# Reshaping an antibody interface with an Activator of Hsp90 ATPase homologue

The target was an Activator of Hsp90 ATPase homologue 1/2-like C-terminal domain-containing protein from Alphaproteobacteria, and the binder was an antibody Fv. However plausible they look, all structures and binding effects here were computed, not measured.

Target: MSTAEVKAKVALNLDADPQAVFAAWVDPSMMERWLFKSPTNTLEAQTDPRAGGAFSIVEHESSEIITHDGRYAICEAPTRLSFTLAVPQHFAGLAQIDVTVTPRASGSHLDFQASGAGPPDAQQLWEKMIANLAQVLKAH

Starting design: VH: QVQLVQSGAEVKKPGSSVKVSCKAFGGTSSIRAFSWVRQAPGQGLEWMGRIIPSLGTANYAQKFQGRVTLIADKSTNTAYMELSSLRSEDTAVYYCAGRMLGEDGKDILIWGQGTMVTVSS VL: DIQMTQSPSSLSASVGDRVTITCRASQGIYYSLAWYQQKPEKAPKSLIYAASILYSGVPSRFSGSGSGTDFTLTISSLQPEDFATYYCQQNLILPHTFGGGTKVEIK

This is the structural model for those sequences.
């Protein structure tokens, strides 16, 4: 089996426990604070966080509407999340997103990977968004 | 700042339909989602559905599926809720709530004043 | 649908009292819980979202806590304007169901 091209890989330690880290990926009110968030956009997220469930995030940026749609393949709180991601306004095809949350004595370790389709600057984009995740988790 | 103003009270006969409007005034930001909630006399809040104006997509509580239609007019920043095949148990105050981004980057959820719909034979 | 159970259904309290209201979800909802205040003949007022984040302009005596299935709204020192009915709502999974309400009454 051929492996999909890795477009982004991010690993870091977070001060939040695994349950809080996992919730930030599937809880709409948390997702809207960091995932695809910018100072000038607004987001409306909806999820069905189970294996086979769908999610959507509608982004409004100026006059532009950007849709983020996907489906969970793995949703094993608090440690494993895997989903497809389509953003047709930005790239063709499907990204595969894999998230692993590992407990630490204090906080968590996050392993993130995006593979398959994606924009050419996927690494920088995901690094920035996951840095925002870390900030949101500190405030919560 | 932003206010949601709903259409006036209505008295309806069983079997008819009602259409309640909800218009946003007084802000520069568009309402990103409208939710509709009703409250029968002396009862709690009941979620009916939600519409995303930019997409025109709506989601409904199963109880209302087939009887409720949500419409949004992005150009006028107005949402409409139409409920058909009215029955006496549909007597309630109908609220709209609008979701938007505040100047501090936090969620704002604002409520209309409510519209009393009375269904009597 | 996710059922939201509030308790108590009503309570009596005096100005200055600490008031605690609970809300329980029939399945895990992470932090996707909101609190509203409603006075008679008035529209609801938004208090808290994401379990613990106050909307702008909400007095700091209001606080929310909890995650998963068990959530609490606390009023640290009850004021005369706080006598009202309080509702929780989950917004993780459609339909975004409300709790049955808790009426906070004087004395």

Antibody residues carry HC (heavy chain) or LC (light chain) and are numbered sequentially along each chain. Unprefixed residues belong to the target.

The starting HC lay across the target's strands. HC Arg50 and HC Arg99 formed salt bridges with Glu44, the latter also reaching helical Glu32, while HC Ile52, HC Leu55 and HC Leu101 rested against Glu44, Val58 and Thr42, respectively. The LC covered a neighboring, largely helical patch, with its first binding loop gathered around Asp27 and its third extending to Gln46 and Pro49.

Each variant was built on the parent, meaning the best design so far, and compared with it.

## LC serine 32 to glutamine

LC Ser32 hydrogen-bonded to Asp27 through both backbone and side chain. Under the substitution to glutamine, predicted binding was far worse. No reliable pose emerged, but the longer side chain may have been too much for a closely fitted site.

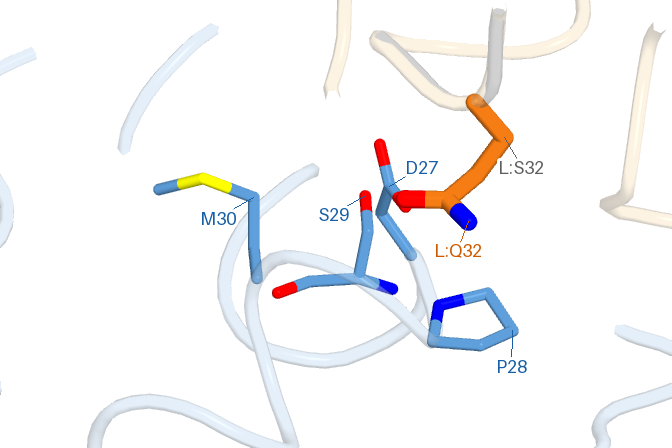
LC serine 32 to glutamine, overlaid on the parent's pose, with the old side chain gray, the new one orange and target Asp27 through Met30 blue. In every panel, a dashed line is a polar contact in that particular model; some don't hold up in repeat predictions, and the text doesn't count them.

## LC leucine 94 to phenylalanine

LC Leu94 rested against Gln46. Following its replacement with phenylalanine, the antibody was predicted to bind far more strongly, and this variant became the parent.

The ring also lay against Gln46, which gained a hydrogen bond with the LC Leu92 backbone and lost one with HC Arg50. A broad aromatic face may have covered the glutamine better than branched leucine did.

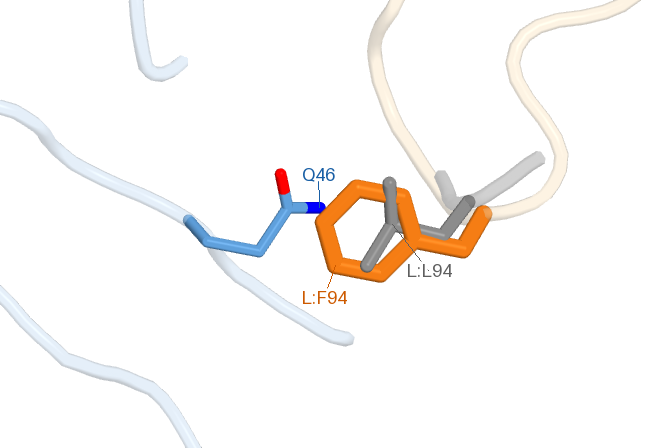
LC leucine 94 to phenylalanine, beside target Gln46.

## HC arginine 32 to phenylalanine and HC arginine 99 to proline

HC Arg32 touched Thr42 and hydrogen-bonded to the Leu43 backbone, while HC Arg99 paired with Glu32 and Glu44. In simulations of the complex, the double variant bound far less favorably than the parent and had no dependable pose. Removing positive charge beside two glutamates was a likely cause, though neither substitution was tested alone.

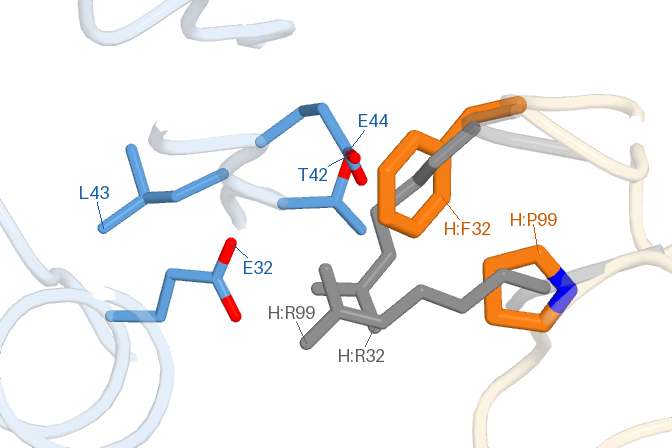
HC arginine 32 to phenylalanine and HC arginine 99 to proline, overlaid on the parent's pose near target Glu32, Thr42, Leu43 and Glu44.

## LC serine 52 to aspartate

LC Ser52 only grazed His140. Per the model, aspartate probably did not alter affinity, and the parent was kept. The new side chain was just as peripheral, apparently too loosely engaged for its charge to matter.

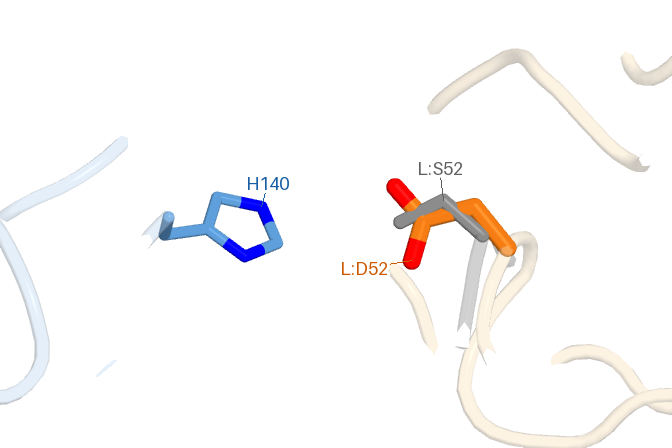
LC serine 52 to aspartate, near target His140.

## HC leucine 55 to glutamine and LC phenylalanine 94 to leucine

HC Leu55 leaned on Val58, and LC Phe94 on Gln46. Under these substitutions, modelled binding was far worse, and the antibody could not be placed with confidence. Undoing the earlier gain at LC position 94 could explain much of this. A polar glutamine facing hydrophobic Val58 may have added to the cost.

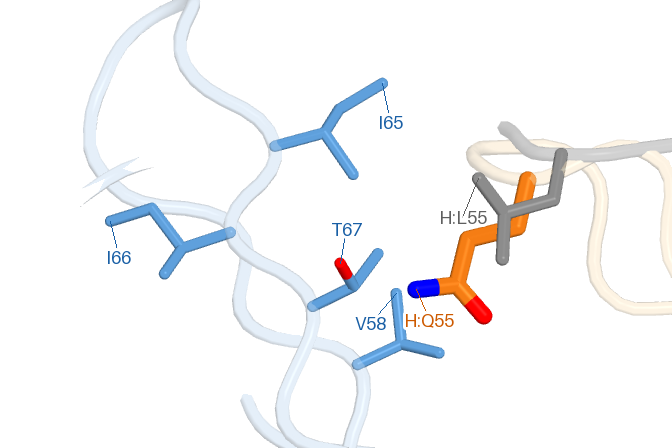
HC leucine 55 to glutamine, overlaid on the parent's pose near target Val58 and Ile65 through Thr67.

## HC alanine 33 to valine and LC leucine 92 to phenylalanine

HC Ala33 scarcely reached Glu44. LC Leu92 touched Pro49 and made a backbone hydrogen bond to Gln46. Following both substitutions, the antibody was predicted to bind more strongly, and both were carried forward.

HC Val33 now pressed against Glu44, while LC Phe92 gave up the hydrogen bond and spanned Pro28 and Pro49. Elsewhere, HC Arg99 bonded to the Leu43 backbone, HC Leu101 reached Thr40 and LC Tyr31 reached Met30, though LC Tyr30 left Phe22. Fuller packing probably helped, but this variant alone could not divide the credit.

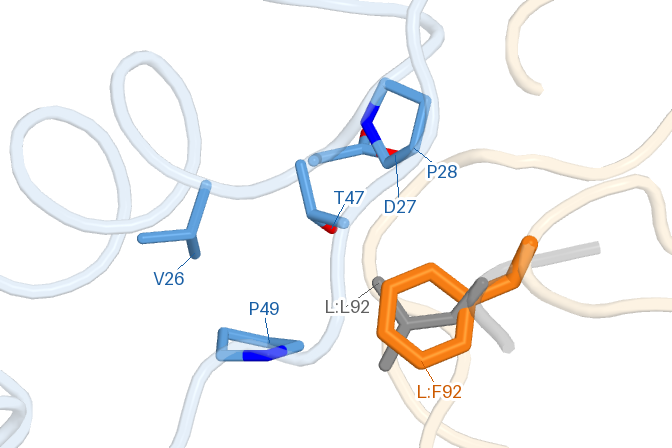
LC leucine 92 to phenylalanine, near target Pro28, Thr47 and Pro49.

## LC isoleucine 29 to leucine

LC Ile29 made only glancing contact with Asp27. In simulations, the leucine variant bound about as favorably as the parent and was not retained. The contact stayed marginal, so moving a methyl branch probably changed little that the target encountered.

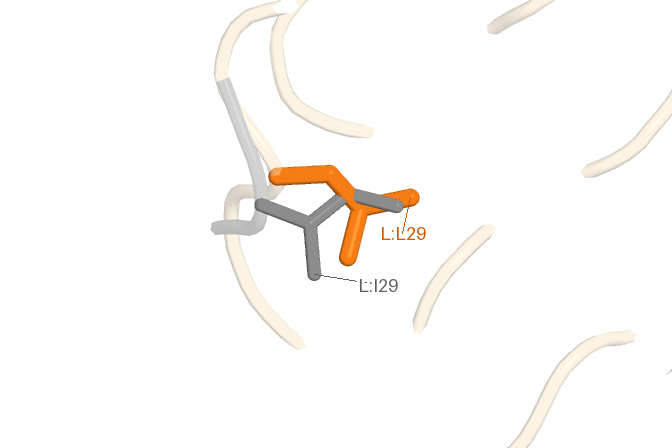
LC isoleucine 29 to leucine, with no target residue close enough to be drawn.

## HC methionine 100 to glycine

HC Met100 had no consistent contact with the target. Per the model, glycine probably boosted affinity, and this variant became the parent.

HC Gly100 merely brushed Thr42, while HC Arg32 traded a hydrogen bond to Thr42 for one to the Ser62 backbone. The benefit was probably indirect: removing bulk or freeing the backbone may have let the surrounding residues settle better.

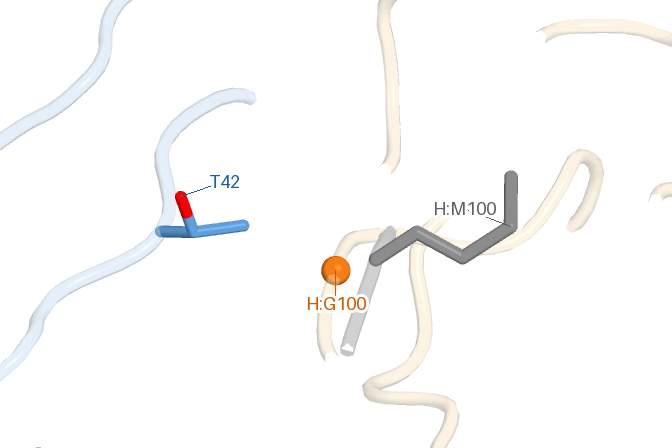
HC methionine 100 to glycine, near target Thr42.

## HC glycine 105 to proline and LC serine 32 to threonine

HC Gly105 skimmed Pro39. LC Ser32 by now hydrogen-bonded to Asp27 and to both the side chain and backbone of Ser29. Under the paired substitutions, computed binding was far worse, with no trustworthy pose.

Threonine retains a hydroxyl, but its extra methyl may have crowded that network. Proline could equally have distorted the HC loop, so the cause remained unresolved.

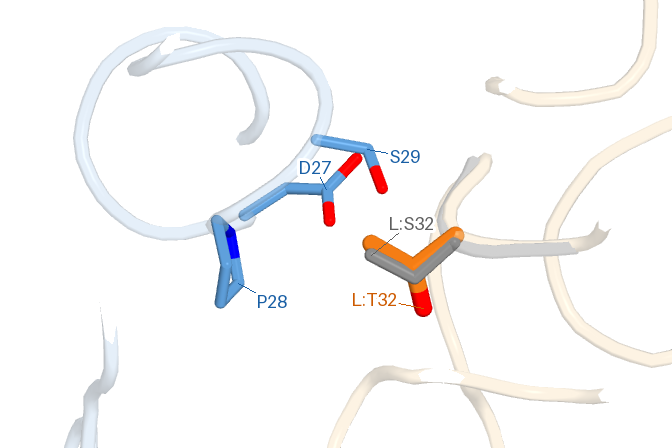
LC serine 32 to threonine, overlaid on the parent's pose beside target Asp27, Pro28 and Ser29.

## LC isoleucine 93 to glutamine

LC Ile93 lay just within reach of Thr47. Following the substitution to glutamine, the antibody was expected to bind about as strongly as before, so the parent stayed. Even that faint contact faded, suggesting that this side chain mattered less than the phenylalanines flanking it.

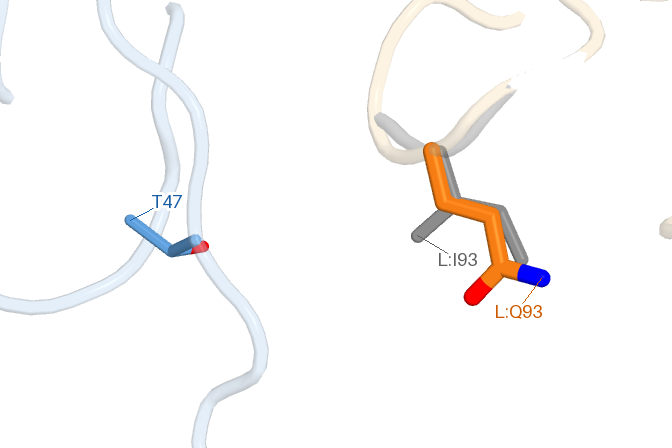
LC isoleucine 93 to glutamine, near target Thr47.

## HC glycine 105 to tryptophan

HC Gly105 sat at the fringe of the interface, by Pro39. In simulations, the tryptophan variant bound about as favorably as the parent and was set aside. Its ring met Thr40, and HC Leu101 gained contact with Asn41. The added packing may have been offset by the loss of glycine's backbone freedom.

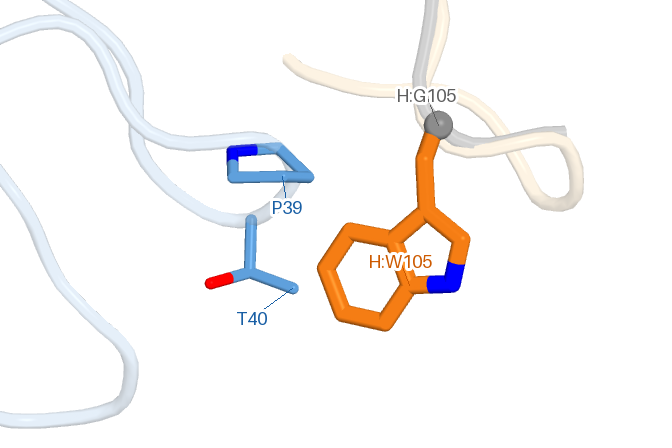
HC glycine 105 to tryptophan, beside target Pro39 and Thr40.

## LC phenylalanine 92 to leucine

LC Phe92 bridged Pro28 and Pro49. Per the model, returning to leucine probably lowered affinity.

Leucine recovered the backbone hydrogen bond to Gln46 and kept Pro28, but lost Pro49. Because HC Val33 remained, this variant isolated a contribution from the phenylalanine. Aromatic rings stack well against proline, and this one apparently reached both where leucine managed only one or the other.

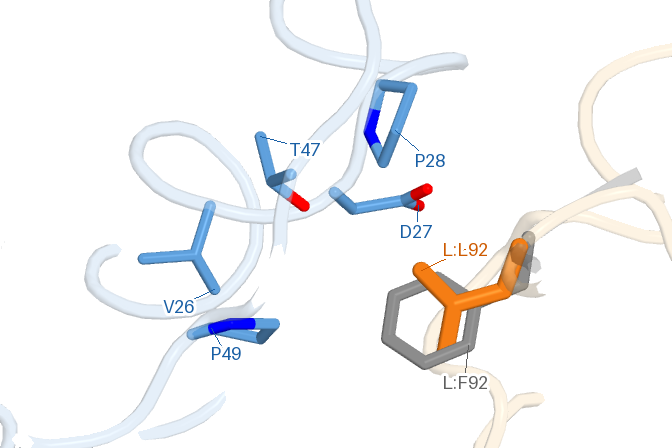
LC phenylalanine 92 to leucine, near target Pro28, Thr47 and Pro49.

## LC tyrosine 31 to histidine

LC Tyr31 nestled against Ala23, Met30 and His140, with its backbone hydrogen-bonded to Asp27. Under the substitution to histidine, predicted binding was worse.

The backbone bond survived, but the packing did not, and HC Arg32 and HC Leu101 let go of Ser62 and Thr40, respectively. The smaller, more polar ring probably filled this partly hydrophobic patch poorly.

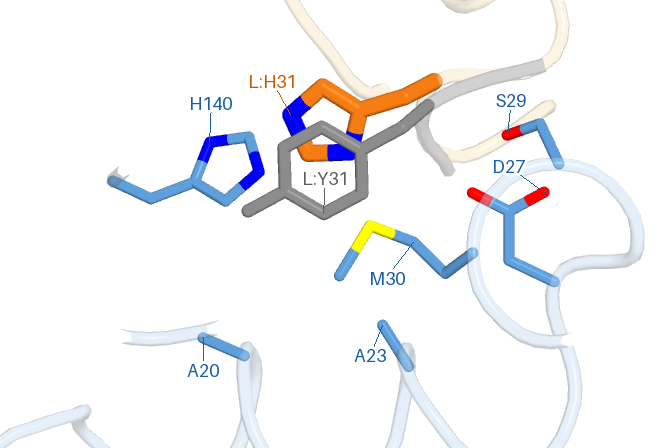
LC tyrosine 31 to histidine, among target Ala23, Asp27, Met30 and His140.

## HC isoleucine 52 to proline

HC Ile52 lay against Glu44. Following its replacement with proline, the antibody was predicted to bind far more weakly.

Proline hardly reached Glu44, and the glutamate's salt bridge with HC Arg99 disappeared. HC Arg32 also lost Ser62, and HC Leu101 lost Thr42. Reduced packing or a constrained backbone may have unseated several HC loops together.

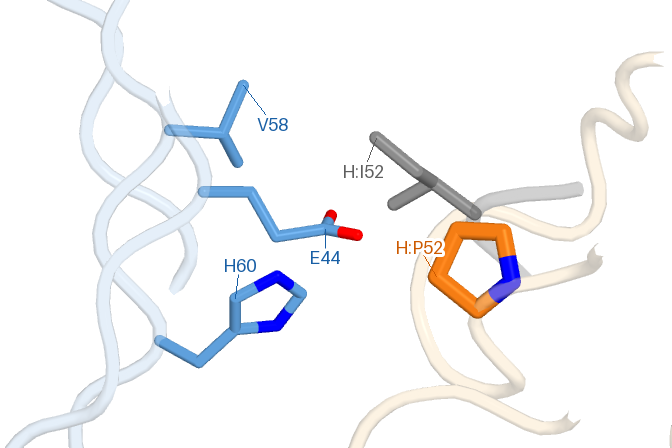
HC isoleucine 52 to proline, near target Glu44, Val58 and His60.

## LC serine 32 to proline

LC Ser32 held Asp27 and Ser29 through hydrogen bonds. In simulations, the proline variant bound far less favorably than the parent.

Proline, which cannot donate a hydrogen bond, simply rested on Asp27. HC contacts with Thr40, Thr42 and Ser62 were lost, although HC Leu55 reached Thr67 and the LC Phe92 backbone bonded to Gln46. Together with the glutamine and threonine variants, this suggested a site suited to a very small hydrogen-bond donor.

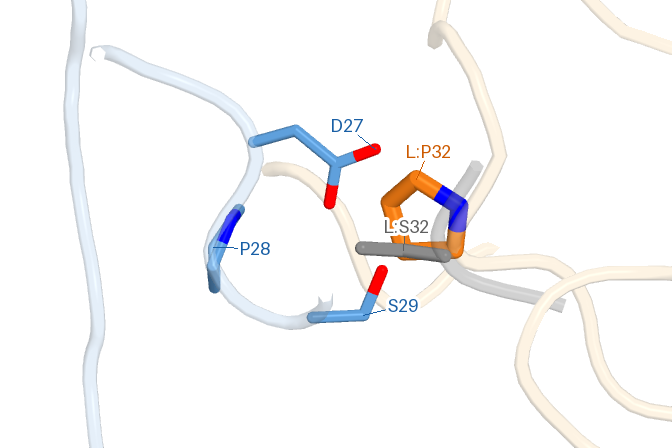
LC serine 32 to proline, beside target Asp27, Pro28 and Ser29.

## HC serine 54 to isoleucine and LC tyrosine 31 to phenylalanine

HC Ser54 touched His60 and Ile65 and hydrogen-bonded to the histidine, while LC Tyr31 occupied the Ala23, Met30 and His140 patch. Per the model, the pair probably lowered affinity sharply.

LC Phe31 preserved the tyrosine's contacts. HC Ile54 kept its packing but lost the hydrogen bond, while HC Arg32 lost Ser62 and HC Leu55 gained Ile65. The contacts hinted at the missing serine hydroxyl as the cause, but neither substitution was isolated.

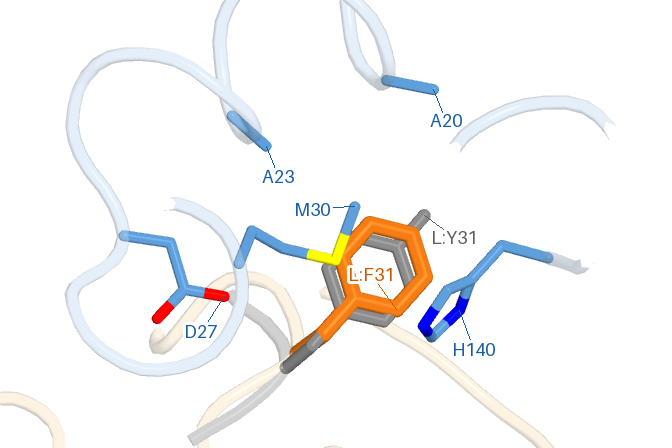
LC tyrosine 31 to phenylalanine, among target Ala23, Asp27, Met30 and His140.

## HC leucine 101 to valine

HC Leu101 stretched across Thr40 and Thr42. Under the substitution to valine, modelled binding was worse. Valine kept only Thr42, and the bond from HC Arg32 to Ser62 disappeared. It was probably too short to cover both threonines.

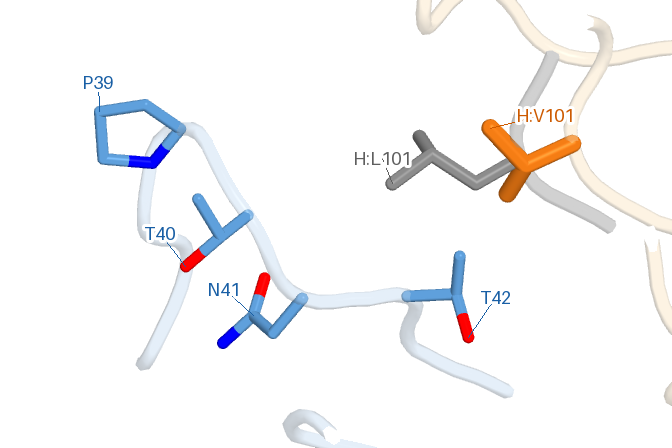
HC leucine 101 to valine, beside target Pro39 through Thr42.

## The final design and what this target wants

The best design combined LC leucine 94 to phenylalanine, HC alanine 33 to valine, LC leucine 92 to phenylalanine and HC methionine 100 to glycine. It was predicted to bind far better than the start, with a confidently modelled interface.

Final design: VH: QVQLVQSGAEVKKPGSSVKVSCKAFGGTSSIRVFSWVRQAPGQGLEWMGRIIPSLGTANYAQKFQGRVTLIADKSTNTAYMELSSLRSEDTAVYYCAGRGLGEDGKDILIWGQGTMVTVSS VL: DIQMTQSPSSLSASVGDRVTITCRASQGIYYSLAWYQQKPEKAPKSLIYAASILYSGVPSRFSGSGSGTDFTLTISSLQPEDFATYYCQQNFIFPHTFGGGTKVEIK

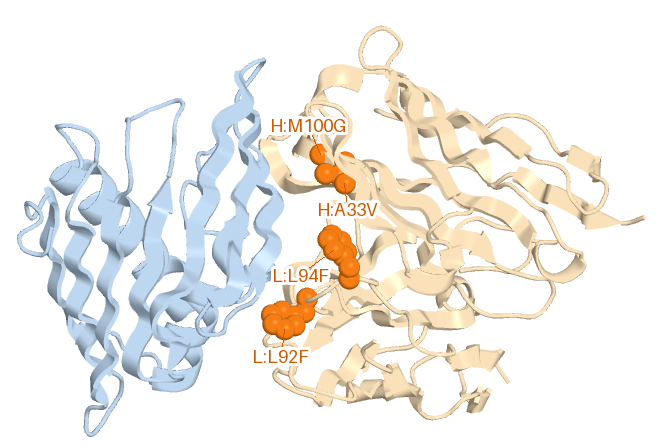
The final complex, with the target pale blue, the antibody pale orange and side chains that differ from the start as orange spheres.

On the LC, the predictions favored aromatic packing around a small polar anchor: LC Phe92 across Pro28 and Pro49, LC Phe94 on Gln46, LC Tyr31 against Ala23, Met30 and His140, and LC Ser32 bonded to Asp27 and Ser29.

On the HC, they favored aliphatic side chains with enough reach, namely HC Ile52 at Glu44 and HC Leu101 across Thr40 and Thr42, with glycine at HC position 100. The preferred interface also had HC Arg50 and HC Arg99 pairing with glutamate, HC Arg32 and HC Ser54 supplying hydrogen bonds, and HC Val33 and HC Leu55 adding packing, though none of these was tested alone.

The predictions argued against proline at contact positions, a larger residue at LC position 32, and smaller side chains where one residue spanned several partners. Extra charge or bulk at the fringe brought no predicted gain.